Engineer: A tryptophan stands out at this site on our target, the antitoxin HigA, as the bulkiest side chain there. We start from a minibinder of 69 residues.

The target: MTRMYNPPHPGEVLRDGVFTDTGITVTDFADRLGVTRVTLSRVLNSKSGISADMAVRLAAALGGSAESWLTMQNAYDLWQAEKALKRQVAKIEPLKIAA

The starting binder: ENEEEFYEKYAKPFFSFLIEPFEKGRKVSELDFEIRKKFLRSFLKHYGFSDEEIEEYLKEFEKLYKKGQ

The predicted pose of the binder on its target:
């Protein structure tokens, strides 16, 4: 079977890593991050992306770099945009600039 | 082809996130390592890797953890 190259929303990865079988609650992790439970829940349910502010908080809590979270978010966003805009982009003519 | 684009766009940033503490020589707690294993499992599962393939990647990841203490 051909592998899917659809990047997951970073919130799905975060949910699976932090909350699946860890005993950590959304409320406890939101408190640790210094954000509201609603703010975190929106990310975990793919209703909001990972902002730079959230990426910094996640790096502080989980280690690694904020840039890694933003790169994952960018990958997801670009794939979604490329898929959604495929026909529109095909109509865009490259600029022809004489040097 | 698409495999090279997959590595550059999607896999490379994620693997960099997972291994960065080990590359920088930072100590990784057992809880942190368990969470990172779950991140790896989730990522590979979303991209359609088999359970057997995932276990092979987890074995390699565990080698990195033990090497870094």

Each step makes one or more swaps in the parent, meaning the best binder so far. How should I take your answers?

Analyst: As predictions. Every structure and effect on binding here comes from a computer model, with nothing measured at the bench.

Engineer: We begin by changing the binder's phenylalanine 17 to tyrosine and glutamate 20 to alanine in helix 2, and glycine 68 to valine in helix 4.

Analyst: The starting binder has no reliable placement on the target, so I can't assign those residues any contacts. The variant scores about level with it and is just as uncertainly placed. The parent stays.

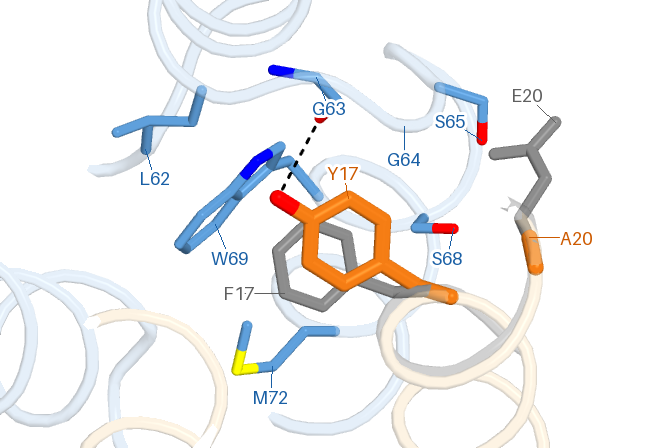
Phenylalanine 17 to tyrosine and glutamate 20 to alanine, with old side chains gray, new ones orange, and target residues, including Leu62 and Trp69, blue. These views use one predicted model apiece and draw its polar contacts as dashes; the text counts only contacts that most of the models share.

Engineer: What about tyrosine 47 to tryptophan, in helix 3?

Analyst: Tyr47 has no known partner in this parent, and the calculation is indifferent to the swap. The larger ring only grazes the target's Met4, apparently too little to matter, and it isn't kept.

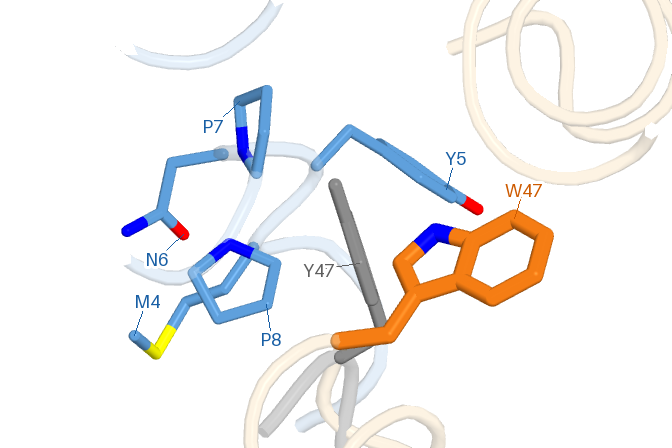
Tyrosine 47 to tryptophan, beside target residues Met4 through Pro8.

Engineer: And glutamate 20 to leucine?

Analyst: Glu20's contacts are likewise undefined. The result is roughly a tie, leaving the parent unchanged. Leu20 finds no consistent partner on the target, and a greasy side chain presumably adds little unless it gets buried.

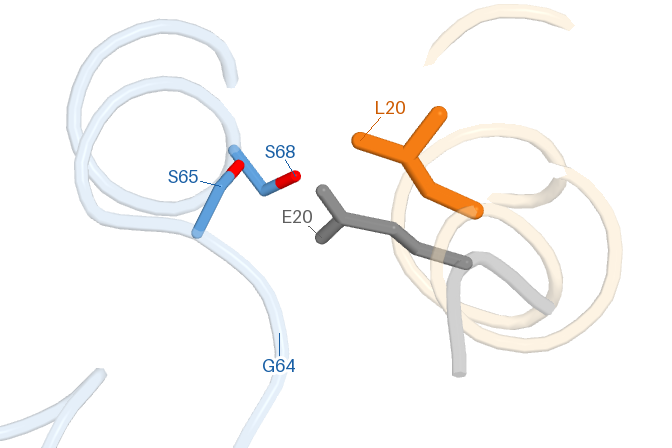
Glutamate 20 to leucine, with the target's Gly64, Ser65 and Ser68.

Engineer: This step combines serine 42 to arginine and tyrosine 47 to valine in helix 3 with glycine 48 to tryptophan in the following loop.

Analyst: Again there are no dependable contacts to start from. The combination scores below the parent and is dropped. Its placement is also unresolved, so the structure offers no explanation and singles out no swap.

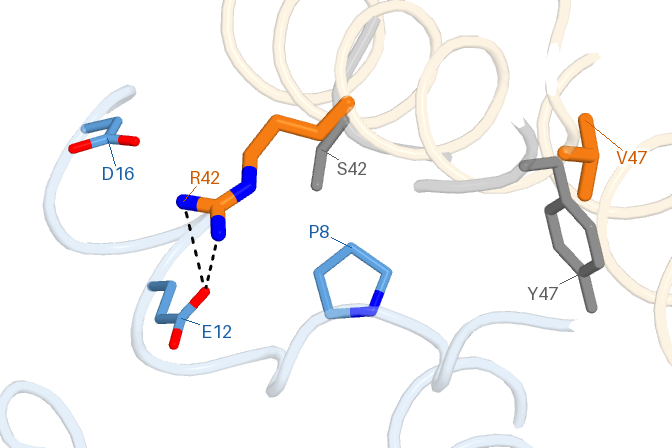
Serine 42 to arginine and tyrosine 47 to valine, the old binder overlaid on the new pose, with the target's Pro8, Glu12 and Asp16.

Engineer: How does lysine 38 to asparagine fare, also in helix 3?

Analyst: Lys38 can't be located against the target with any confidence. The swap is favored by the calculation, giving us a new parent. The binder now has a defined pose, with Asn38 resting against the target's Gly17 and Thr20 and hydrogen bonding to their backbone. A short amide can both donate and accept hydrogen bonds, which probably suits that exposed main chain.

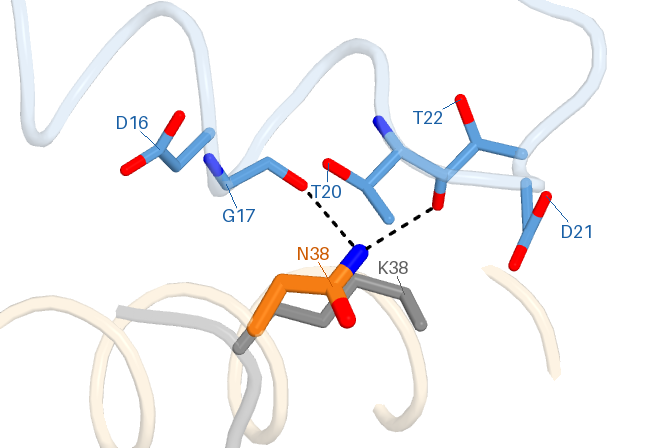
Lysine 38 to asparagine, among target residues including Gly17 and Thr20.

Engineer: Then glutamate 3 to phenylalanine, in helix 1?

Analyst: Glu3 lies against the target's Met1. The variant is more likely to bind, by the model, and is carried forward. Phe3 itself has no stable target contact. Elsewhere, the binder's Ile35 gains the target's Leu62, and its Phe43 gains Met4 and Pro8. Meanwhile binder Tyr10 leaves target Ala75, and binder Glu20 loses a hydrogen bond to the target's Gly64 backbone. The benefit may be indirect, through a better seated helix 3.

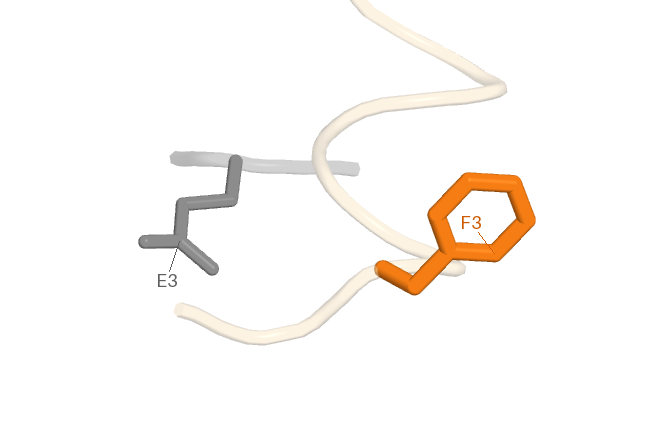
Glutamate 3 to phenylalanine, the old binder overlaid on the new pose, with no target residue near enough to draw.

Engineer: Now take glutamate 8 to arginine, proline 13 to isoleucine and serine 42 to aspartate together.

Analyst: Glu8, in helix 1, has no regular partner. Pro13, in the loop after it, touches the target's Met4, and Ser42 hydrogen bonds to the target's Asp16. This design scores far below the parent and is discarded. It no longer docks convincingly. Aspartate could repel Asp16, and losing proline could loosen the loop, but the step doesn't separate these possibilities.

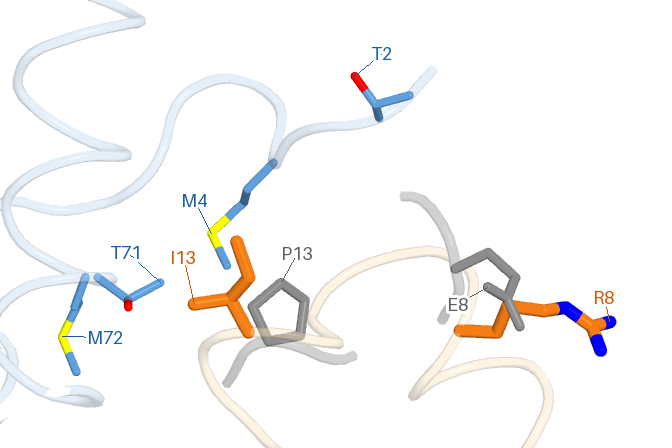
Proline 13 to isoleucine and glutamate 8 to arginine, with the target's Thr2, Met4, Thr71 and Met72.

Engineer: What happens with histidine 46 to phenylalanine, in helix 3?

Analyst: His46 hydrogen bonds to the target's Asn6 backbone and leans on Pro7 and Pro8. The swap scores about the same, so histidine stays. Phe46 gives up that bond, keeps both prolines, and reaches the target's Pro10, Val13 and Met72 as the binder shifts. Wider nonpolar contact may roughly repay the lost bond.

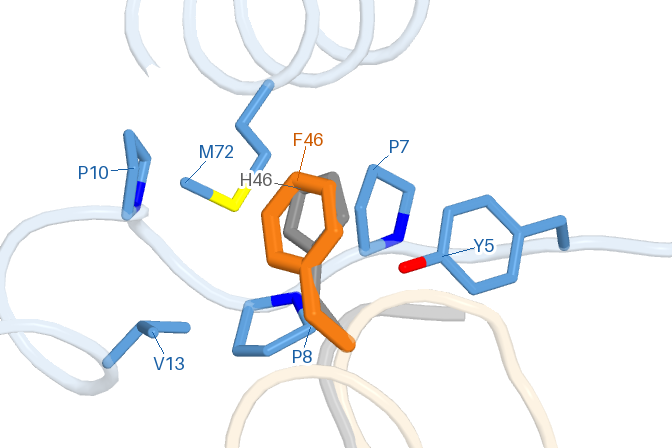
Histidine 46 to phenylalanine, the old binder overlaid on the new pose, with target residues including Pro7, Pro8, Val13 and Met72.

Engineer: And asparagine 38 to arginine?

Analyst: Asn38 holds the backbone of the target's Gly17 and Thr20. Arginine is disfavored by the calculation and isn't kept. It touches the target's Gly17 and Thr22 without those hydrogen bonds, while the binder's Leu31 and Ile35 lose the target's Thr22 and Val18, respectively. It seems too long for the spot.

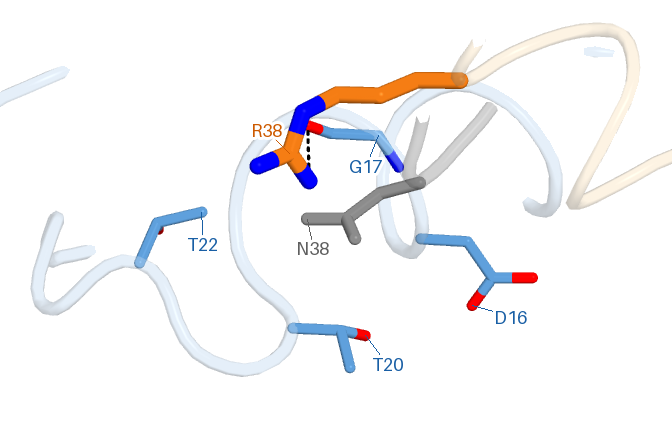
Asparagine 38 to arginine, with the target's Asp16, Gly17, Thr20 and Thr22.

Engineer: What about asparagine 38 to lysine, restoring the original residue?

Analyst: The same backbone bonds are in play. This variant is less likely to bind, by the model, so Asn38 remains. Lys38 lies along the target's Gly17, Thr20 and Thr22 but hydrogen bonds to none. Both long, positive side chains suggest that touching this patch is no substitute for bonding to it.

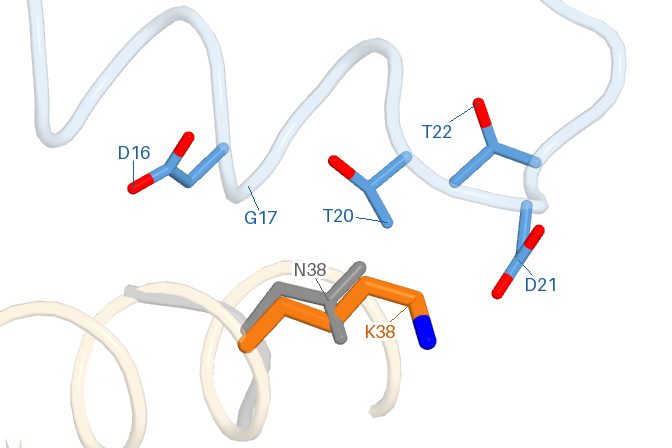
Asparagine 38 to lysine, near target residues including Gly17, Thr20 and Thr22.

Engineer: This step joins alanine 11 to isoleucine, phenylalanine 17 to tyrosine and tyrosine 47 to tryptophan.

Analyst: Ala11, in helix 1, makes no lasting target contact. Phe17 sits on the target's Ser68, Trp69 and Met72, while Tyr47 bonds to the target's backbone at Tyr5 and Asn6 and touches Pro8. The trio scores above the parent and replaces it.

Ile11 still has no partner. Tyr17 lies along the target's Leu62, Gly63 and Gly64, hydrogen bonding to the Leu62 backbone. Trp47 covers the target's Met4 and bonds to the Tyr5 backbone. The binder's Phe15 also picks up Trp69 and Met72, where Phe17 lay. That rearrangement plausibly helps, though no single swap can take the credit. Tyr17 and Trp47 bring no gain in the earlier steps, so they may need a binder that is already seated.

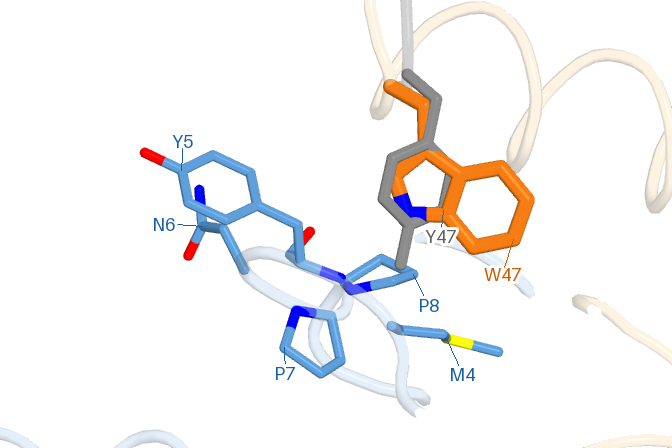
Tyrosine 47 to tryptophan, alongside the target's Met4, Tyr5, Asn6, Pro7 and Pro8.

Engineer: How about phenylalanine 39 to methionine, in helix 3?

Analyst: Phe39 presses into a nonpolar patch formed by the target's Val13, Leu14, Gly17, Val18 and Trp69. The calculation favors methionine, which joins the parent. Met39 keeps only Val13, Gly17 and Trp69, and the binder's Ile35 now reaches Gly17 too. A slimmer, flexible side chain may let the helix settle more comfortably.

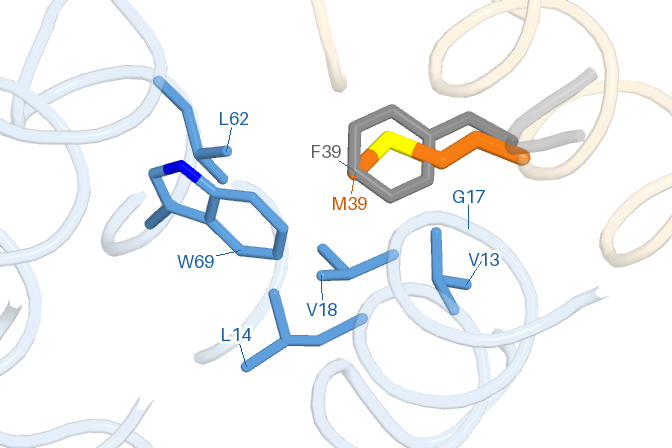
Phenylalanine 39 to methionine, amid target residues including Val13, Gly17 and Trp69.

Engineer: And glycine 68 to valine, this time alone?

Analyst: Gly68 has no persistent contact with the target. The variant scores above the parent and is kept. Val68 has none either, so contacts don't explain the gain. It might stiffen the binder's end, but that is a guess, and the opening combination shows no benefit from including it.

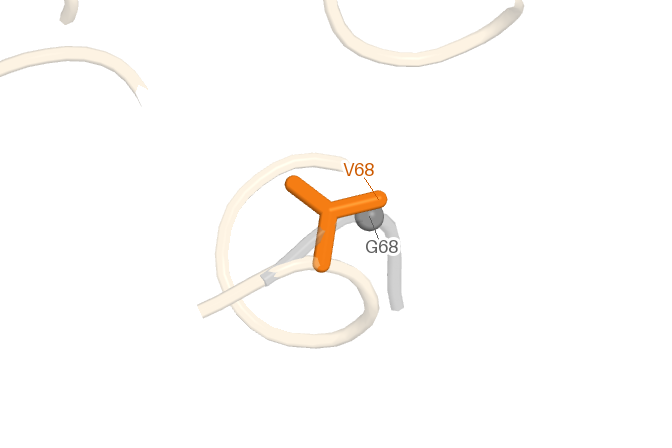
Glycine 68 to valine, with no target residue close enough to show.

Engineer: What does phenylalanine 15 to tryptophan do, in the loop before helix 2?

Analyst: Phe15 nestles against the target's Ser68, Trp69 and Met72. Tryptophan scores below it and is set aside. Trp15 keeps Met72 and reaches the target's Val13 but leaves Ser68 and Trp69, and the binder's Ser16 loses its hydrogen bond to Ser68. The bigger ring probably can't take the same seat.

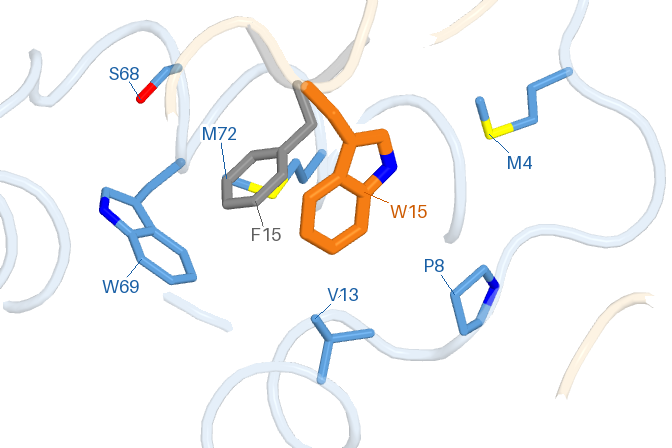
Phenylalanine 15 to tryptophan, with target residues including Val13, Ser68, Trp69 and Met72.

Engineer: And phenylalanine 15 to valine?

Analyst: We start from the same ring against the target's Trp69 and its neighbors. Valine is strongly disfavored by the calculation, so the parent stands. Val15 holds nothing on the target, and the binder shifts, its Phe14 leaving the target's Thr2, Arg3 and Met4 to lie against Val13 and Met72. Valine looks too short to replace the ring.

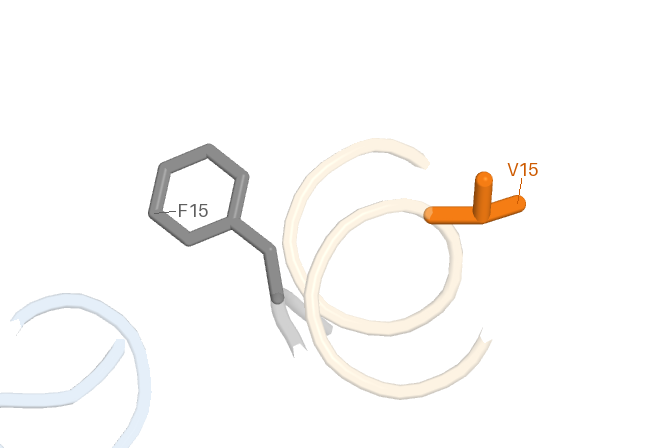
Phenylalanine 15 to valine, the old binder overlaid on the new pose, with no target residue in drawing range.

Engineer: Then phenylalanine 15 to isoleucine?

Analyst: That replaces the same contacts' ring with a somewhat longer branched chain. The design is far less likely to bind, by the model, and Phe15 stays. Ile15 also comes away from the target, with the same displacement of Phe14. Together these swaps suggest that being hydrophobic isn't enough here, and that a flat ring of moderate size fits best.

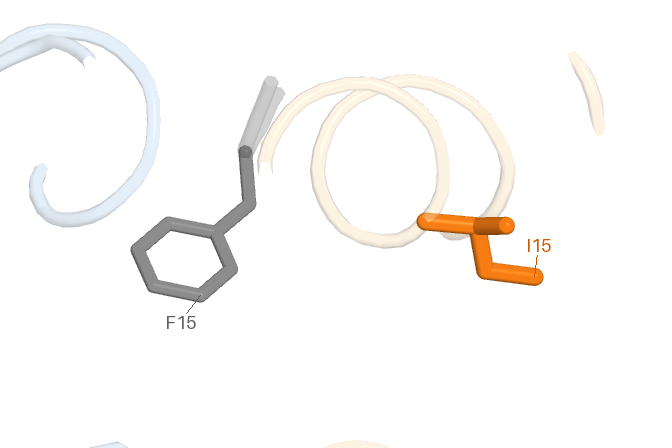
Phenylalanine 15 to isoleucine, the old binder overlaid on the new pose, with no target residue near enough to appear.

Engineer: What about arginine 36 to proline, in helix 3?

Analyst: Arg36 only brushes the target's Leu62. The swap scores far below the parent and is dropped. Pro36 has no firm contact, the pose moves, and the binder's Phe14 loses the target's Thr2 and Arg3 along with its backbone bond to Met72. Proline lacks the amide hydrogen a helix needs, so it likely distorts this one, with effects well beyond its own position.

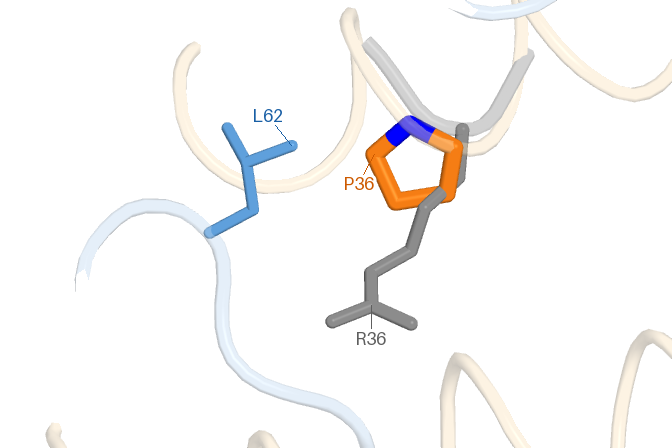
Arginine 36 to proline, beside the target's Leu62.

Engineer: And serine 42 to proline?

Analyst: Ser42 touches and hydrogen bonds to the target's Asp16. The calculation heavily disfavors the swap, and serine stays. Pro42 contacts the target's Pro8, Glu12, Val13 and Asp16, but the hydrogen bond is gone, and the binder's Phe15 comes off the target's Ser68 and Trp69. New contacts from the binder's Phe43 and His46 don't compensate. Both helix strain and the missing bond could contribute.

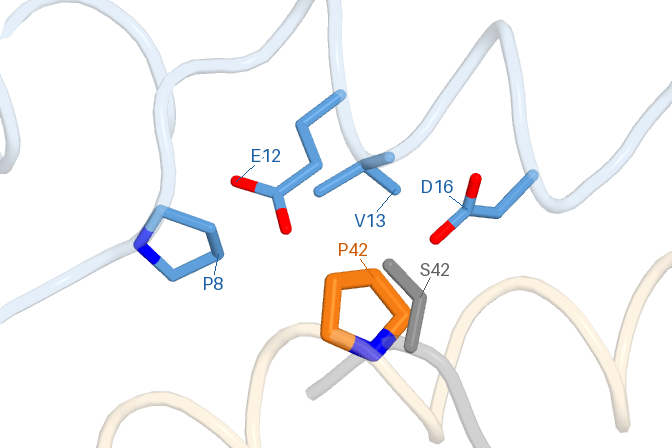
Serine 42 to proline, with the target's Pro8, Glu12, Val13 and Asp16.

Engineer: Which design comes out best overall?

Analyst: The one carrying Phe3, Ile11, Tyr17, Asn38, Met39, Trp47 and Val68. It scores far above the start, and its interface is predicted with confidence.

Its sequence: ENFEEFYEKYIKPFFSYLIEPFEKGRKVSELDFEIRKNMLRSFLKHWGFSDEEIEEYLKEFEKLYKKVQ

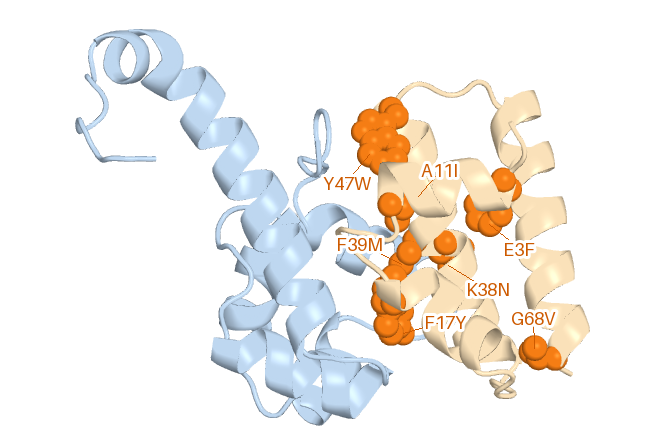
The whole final complex, with the target pale blue, the binder pale orange, and side chains that differ from the start as orange spheres.

Engineer: So what does this target want from a binder?

Analyst: The predictions favor a nonpolar center bordered by hydrogen bonds, many to the target's backbone. In the binder's loop, Phe15 supplies a flat ring for the target's Trp69 and Met72, and Phe14 covers Thr2 through Met4. From helix 3, flexible Met39 meets the target's Val13, Gly17 and Trp69, with Leu31, Ile35 and Phe43 extending the greasy face.

Around that center, they favor short polar side chains at binder positions 38 and 42: asparagine for the target's Gly17 and Thr20 backbone, and serine for Asp16. The binder's Ser16 bonds to the target's Ser68. Its Tyr17, His46 and Trp47 are rings that both pack and bond, reaching the target's backbone at Leu62, Tyr5 and Asn6, though phenylalanine does about as well at 46. They disfavor long positive side chains at 38, a branched aliphatic residue or a larger ring at 15, and proline within helix 3.